# Side-chain edits in a minibinder against a bacterial lipocalin domain protein

Target sequence: MIELLDGINLEKYMGTWLEMARKPAFFQKTCKSAKAEYELEYEGSMPIIKVKNICTKENGEISQANGKARVKSPRALAVKFSIFMNIFNKPNYEIVYIDTNYQISIVGSPDKKYLWILSREILVKEQINSLLEIAKQRGFDTSDVIFDEY

Starting binder, 75 residues: EVERLLDLFDSGELTAEDLEALDEEEFVAFMKALDKFAKNASGDEIASAKEAAAKMDDSVQYDLTYYYQAYQYRR

Computed backbone of the complex, before any changes:
């Protein structure tokens, strides 16, 4: 009970998250698979999360997006990749589900338009489908989900 | 269409529907223009961007954030 209502442990959340599935972006087929690397930094006593999102394209090319995130509530971050995007640092990254061992995370935007299934390790399809069912119960439309290929 | 969306961005009248109507070429052109503006923005232009952003719906800010992330993958 308390773990579900308490904020996440930022240190445990840091590190590498593999994307297992996502709702489609506006422009299909940019990434065959993706992962996120989060590193905790501090400005004084304020935690800042360094974000590196890494895309493996279908042709094998690697590209990345670099940003920063700030904690906005116990289970929400404000992520930005440029000064003019999310200029007021509004929460746009909600942790919908996190397991007790910080091995699996379901993340969505507040309007439920964006969804990511994240894991420390590659999951089998049955596991991913179970996680998508959780997302569906939390109000996400999972009918159009794209599965990453590893 | 990109210049119209840039005007809407500058005035704070941009909507999520406007962004969602972009095709791929328009998306790249729009993000490139915003990226160039961000790199060259003066203090006054940043202040104006904050005023415009305060008028925008939250869904626009989600789209701009994750559109720009997608744009970075294409560079």

In the starting complex, binder helices 3 and 4 gathered around a hydrophobic stretch of the target: Phe84, Met85, Ile87 and Phe88. Binder helix 5 ran from target Lys90, Asn92 and Tyr114, past Phe81, to the strands carrying Asn53 and Ala65.

All structures and binding outcomes here were computed, not measured. Each mutant was made from, and compared with, the incumbent: the best design up to that point.

## Mutant 1: Q61Y

With Q61Y engineered into the binder, the target was predicted to find it a tighter partner. Binder Gln61, in helix 5, had hydrogen-bonded to the backbone of target Asn86. Tyrosine instead lay against target Met85, Phe88, Lys90 and Asn92, hydrogen-bonding to Asn92 and the Lys90 backbone. A ring with a polar tip probably suited this mixture of greasy and polar surface. The mutant became the incumbent.

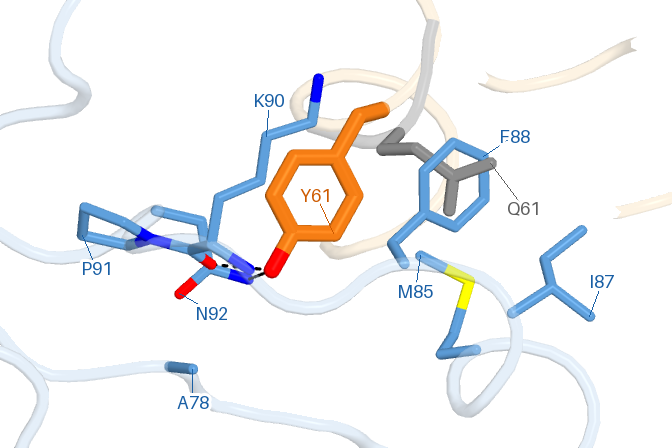
Q61Y beside target Met85, Phe88, Lys90 and Asn92, with the old side chain gray, the new one orange and target residues blue. Each close-up shows one of several predicted models, with close polar atoms joined by dashes; the text counts only contacts that most of the models share.

## Mutant 2: Y66R and Y73F

The predicted affinity of the Y66R, Y73F variant came out ahead. In helix 5, binder Arg66 gave up tyrosine's hydrogen bond to the target Asn92 backbone, kept Tyr114 and Trp116, and reached Ala25. Arginine can stack favorably on such aromatic rings. Binder Phe73 lost target Cys31 but kept its other contacts, including Asn53, Cys55 and Ala65, so the hydroxyl seemed dispensable. Neither edit could be credited alone; both were carried forward.

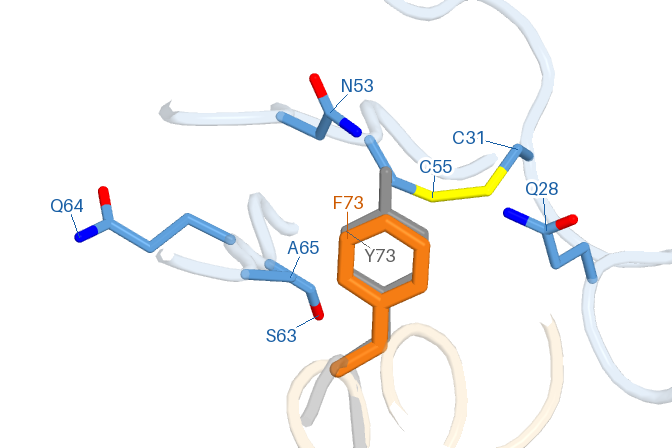
Y73F among target Asn53, Cys55, Ser63, Gln64 and Ala65.

## Mutant 3: D10L, V60A and A70G

My read on D10L, V60A and A70G was a probable gain in predicted affinity. Binder positions 10 (helix 1) and 60 (helix 5) made no lasting target contact before or after. Losing the methyl at binder position 70, in helix 5, left it only grazing target Phe27. Elsewhere, binder Met56 gained target Phe88. These contacts did not clearly explain the gain, but all three edits joined the incumbent.

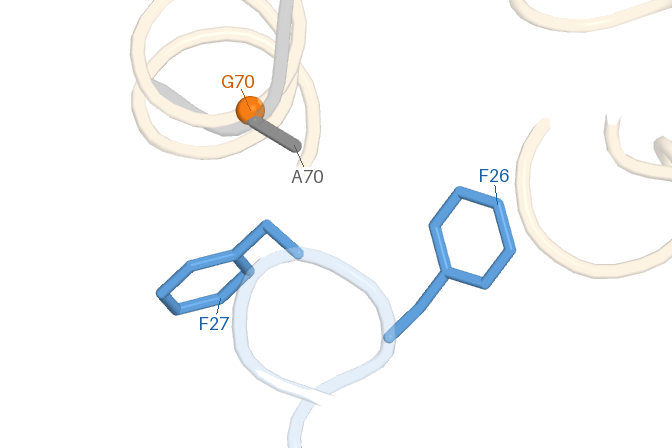
A70G near target Phe26 and Phe27.

## Mutant 4: F9W, Y61V and R74F

The likely effect of F9W, Y61V and R74F was much weaker binding, with no reliable complex predicted. Binder Phe9, in helix 1, had rested on target Phe84 and Ile87, while binder Arg74 had only brushed target Phe26 and Phe27. Valine could supply neither the reach nor the hydroxyl of binder Tyr61, making it a plausible culprit, though the bulkier tryptophan may have contributed. The incumbent stayed.

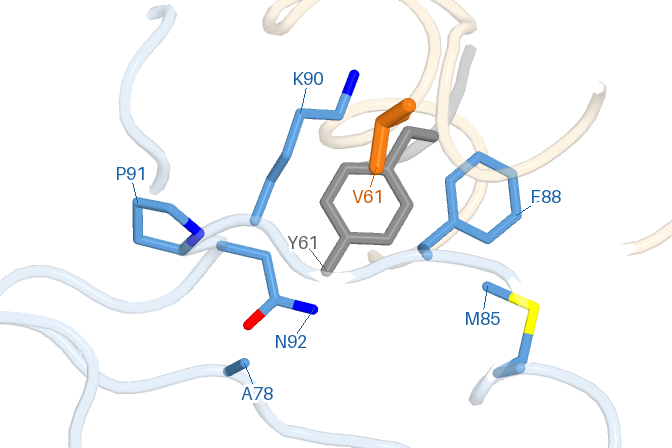
Y61V laid onto the earlier design's pose, near target Met85, Phe88, Lys90 and Asn92.

## Mutant 5: Y62V

Introduced into the binder, Y62V was a predicted setback. Binder Tyr62, in helix 5, had spread across target Asn92, Ser109, Pro110 and Asp111. Valine reached only Ser109 and Tyr114, apparently too short to cover that loop. The edit was dropped.

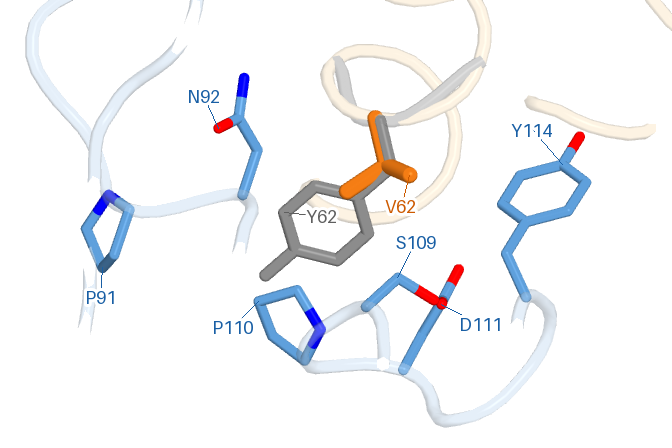
Y62V near target Asn92, Ser109, Pro110, Asp111 and Tyr114.

## Mutant 6: L6M, Y68A and R74Y

With L6M, Y68A and R74Y, the target was predicted to find an essentially unchanged partner. Binder Tyr68, in helix 5, had covered target Phe81, Ser82 and Met85; alanine touched Phe81 and Phe84. Binder Met6 and Tyr74 had no persistent target contacts. Binder Asp35 gained a hydrogen bond to target Ser82, so rearrangement may have offset the missing ring. None of the edits was kept.

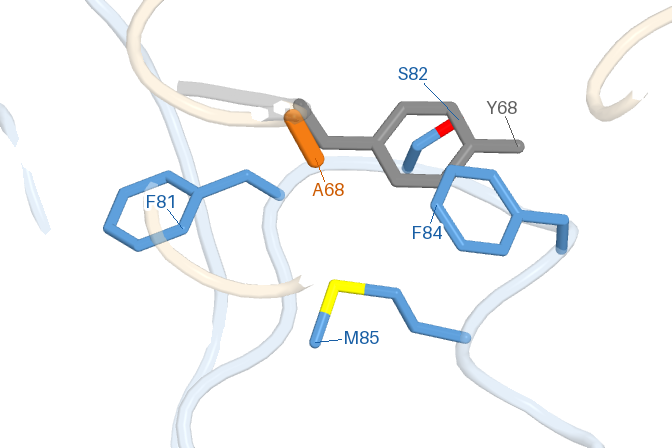
Y68A with target Phe81, Ser82, Phe84 and Met85.

## Mutant 7: Y68A and R75Q

The modelled affinity of the Y68A, R75Q variant came out about even. Binder Ala68 again exchanged target Ser82 and Met85 for Phe84, and the binder's terminal position 75 had no regular target partner with either side chain. Binder Phe37, Ile46 and Ala49 left target Phe84 while Met31 joined it, again suggesting compensation. The incumbent stayed.

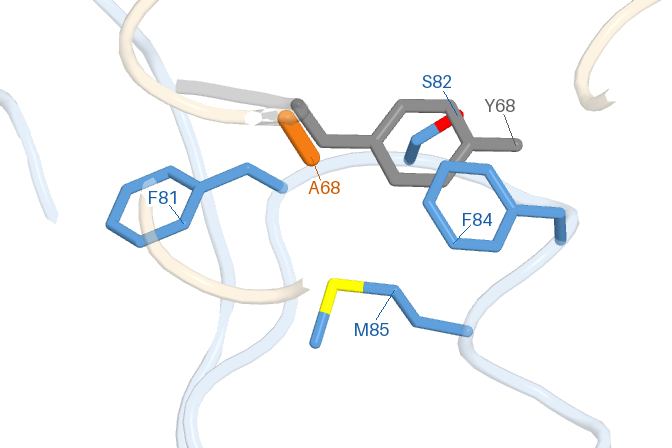
Y68A beside target Phe81, Ser82, Phe84 and Met85.

## Mutant 8: R74Y

My read on R74Y was probably no real difference in predicted affinity. At the end of helix 5, binder Arg74 had skimmed target Phe26 and Phe27, and tyrosine settled on neither. The position seemed too peripheral for a ring to help, and arginine remained.

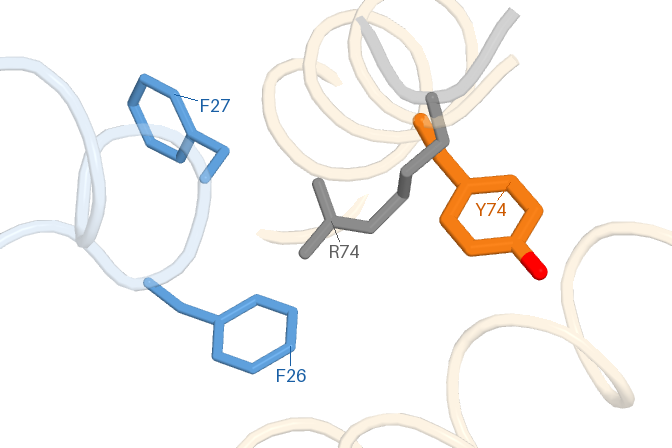
R74Y near target Phe26 and Phe27.

## Mutant 9: A16S

A16S was expected to make binding neither stronger nor weaker. In helix 2, binder Ala16 had hardly reached target Lys113, whereas serine hydrogen-bonded to it. Such a bond may do little more than replace one to water. The edit was not kept.

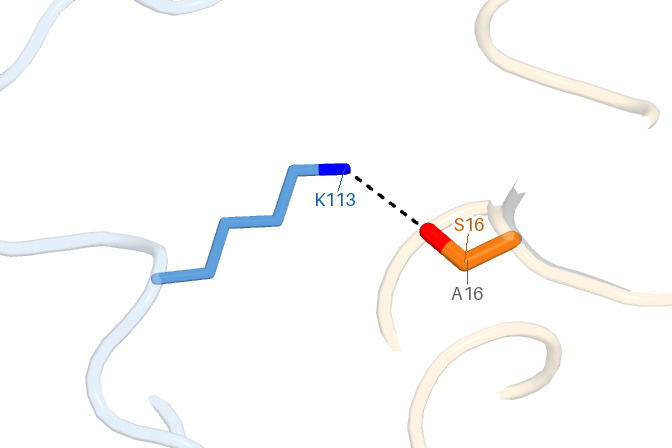
A16S beside target Lys113.

## Mutant 10: A49Y, Y62W and L64A

Together, A49Y, Y62W and L64A were a large predicted setback, leaving no trustworthy pose. Binder Ala49, in helix 4, had sat against target Phe84 and Ile87, binder Tyr62 against the target's Pro110 loop, and binder Leu64 against target Met85. Crowding at the first two sites or lost packing at the third could have been responsible. The incumbent stayed.

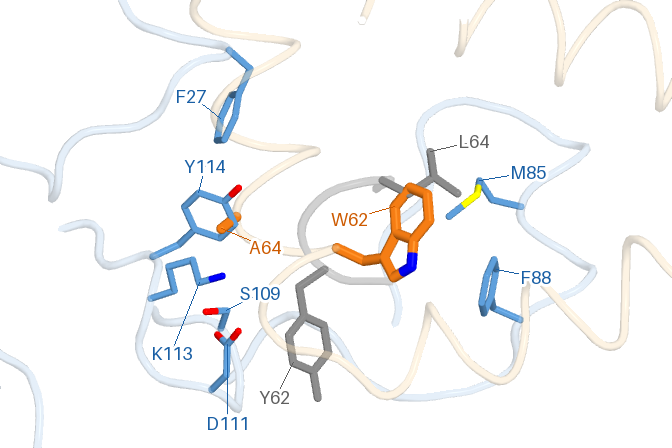
Y62W and L64A laid onto the earlier design's pose, near target Met85, Ser109, Asp111 and Tyr114.

## Mutant 11: F37W

With F37W, the target was predicted to find a looser partner. Both rings at this helix 3 position met target Phe84, but tryptophan came with the loss of binder Ala49's contact there. The larger ring may have fitted poorly among the binder residues surrounding Phe84. It was dropped.

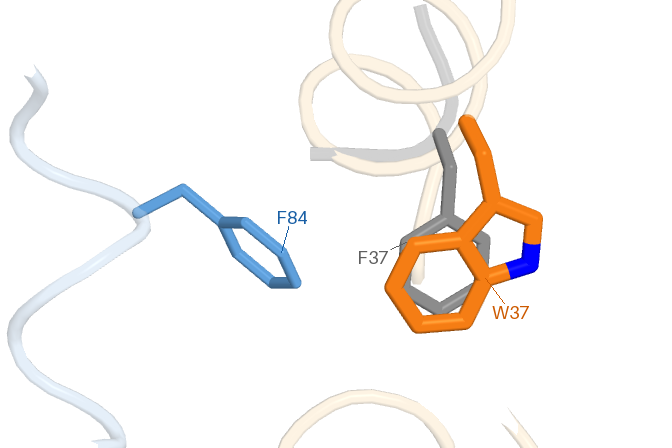
F37W against target Phe84.

## Mutant 12: Y61I, Y62G and F73S

The predicted affinity of the Y61I, Y62G, F73S variant came out far behind, and its placement was uncertain. The edits stripped binder helix 5 of rings that had covered target Met85 and Phe88, the Pro110 loop, and the strands around Cys55. Glycine could also have loosened the helix. The individual costs were inseparable, and the incumbent stayed.

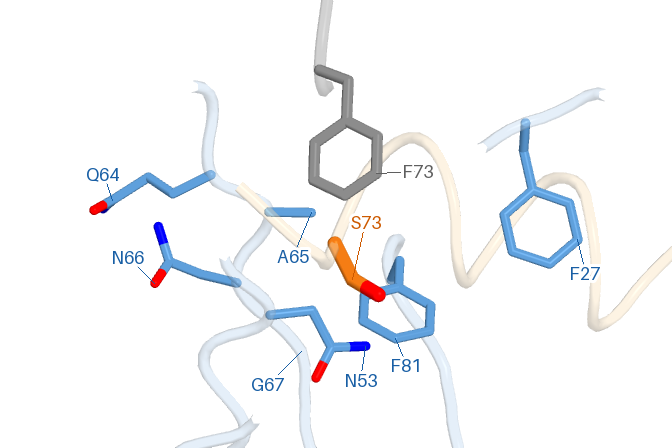
F73S laid onto the earlier design's pose, near target Asn53, Gln64 and Ala65.

## Mutant 13: A53N

My read on A53N was a probable loss in predicted affinity. Binder Ala53, in helix 4, had nestled against target Ile87 and Phe88; asparagine retained only Phe88. A larger, polar amide probably suited this hydrophobic surface poorly. Alanine remained.

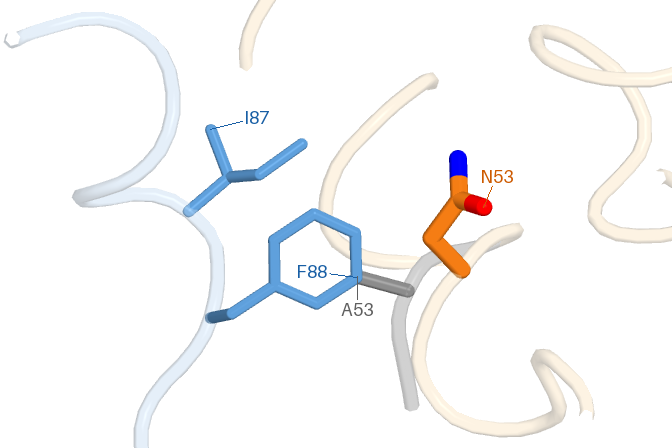
A53N beside target Ile87 and Phe88.

## Mutant 14: D44E and D57P

The likely effect of D44E and D57P was far weaker predicted binding. Neither binder position held a stable target contact before or after, so direct contacts offered no explanation. Proline in the loop preceding helix 5 might have altered the backbone, consistent with binder Ser59 losing its hydrogen bond to target Asp111, but the helix 4 edit D44E could not be excluded. Both were dropped.

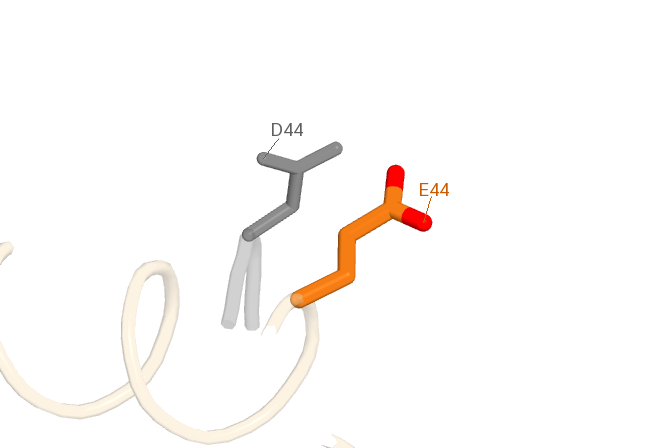
D44E, with no target residue close enough to be drawn.

## Mutant 15: T65N

Introduced into helix 5, T65N was a predicted setback for binding. Binder Thr65 had both leaned on target Phe81 and hydrogen-bonded to Asn92. Asparagine instead bonded to the backbone of target Val79 and Phe81, while binder Arg66 shifted from target Tyr114 to Phe81. The new bonds apparently did not repay what threonine's methyl and hydroxyl had offered. Threonine remained.

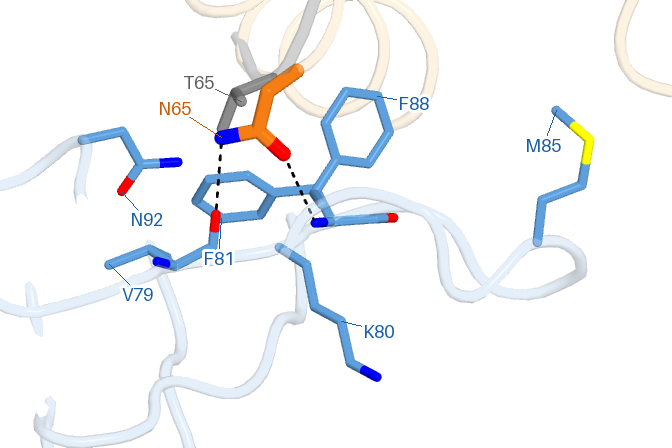
T65N among target Val79, Phe81 and Asn92.

## Mutant 16: A16Q, A49E and F73Y

With A16Q, A49E and F73Y, the target was predicted to find a much looser partner, with no dependable pose. Binder position 16 had been marginal, near target Lys113, and earlier designs had accommodated binder Tyr73 beside target Cys55. Suspicion therefore fell on A49E, which put a charge where alanine had met target Phe84 and Ile87, although it was never tested alone. The incumbent stayed.

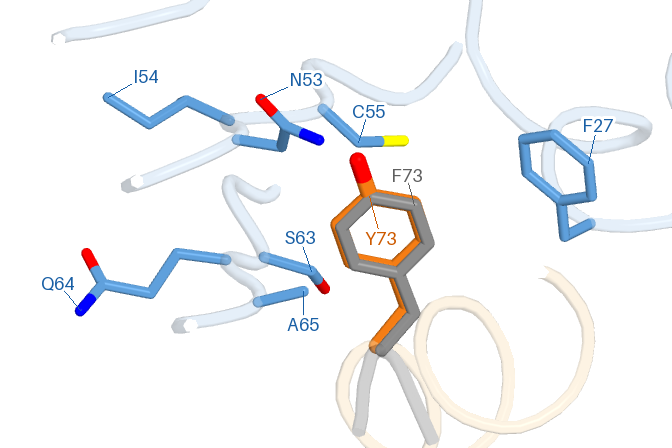
F73Y near target Asn53, Cys55, Ser63, Gln64 and Ala65.

## Mutant 17: D18Q and Y68A

The computed affinity of the D18Q, Y68A variant came out behind. Binder position 18, in helix 2, made no sustained target contact either way. Binder Ala68 once more touched target Phe81 and Phe84 in place of Phe81, Ser82 and Met85. Since the other Y68A mutants had come out even, these contacts did not explain the decline. Neither edit was kept.

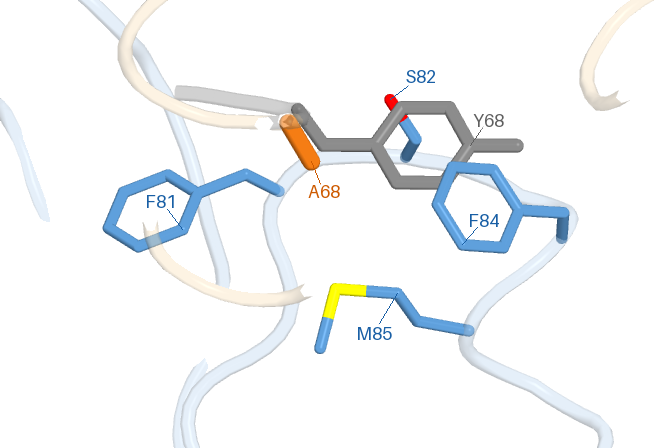
Y68A near target Phe81, Ser82, Phe84 and Met85.

## The best design

Mutant 3 was best overall, carrying D10L, V60A, Q61Y, Y66R, A70G and Y73F. Its interface was modelled with confidence, and it was predicted to bind far better than the starting design.

Final sequence: EVERLLDLFLSGELTAEDLEALDEEEFVAFMKALDKFAKNASGDEIASAKEAAAKMDDSAYYDLTRYYQGYQFRR

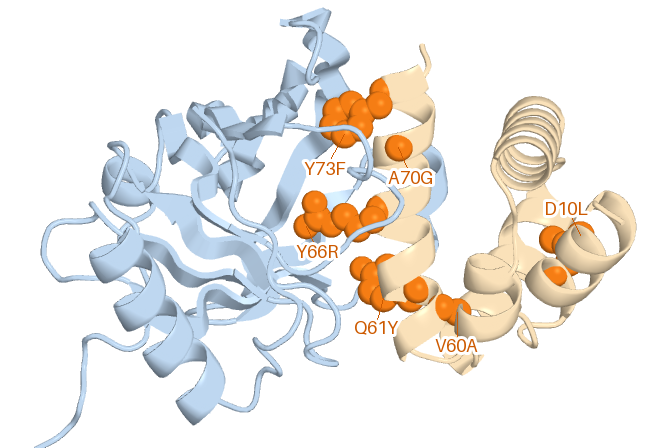
The final complex, with the target pale blue, the binder pale orange and side chains that differ from the start as orange spheres.

## What this target wants from a binder

The predictions favored an interface carried by binder helix 5. The clearest preferences were Tyr61, offering a ring and hydrogen bonds around target Met85, Phe88, Lys90 and Asn92; Tyr62, spanning the target's Pro110 loop; and Thr65, bridging target Phe81 and Asn92. Binder Arg66 against target Tyr114 and Trp116, and binder Phe73 on the target's strands, were favored as a pair.

Around target Phe84, Ile87 and Phe88, the predictions favored closely fitted nonpolar side chains: phenylalanine rather than tryptophan at binder position 37, and alanine at 53 and probably 49. Binder position 68 tolerated alanine in some combinations, while serine at 16 and tyrosine at 74 added nothing.

The predictions argued against shrinking binder Tyr62, putting asparagine at 53 or 65, and pushing bulk or charge into the hydrophobic patch. On evidence from combined edits only, they also discouraged aliphatic replacements for binder Tyr61 and proline at binder position 57.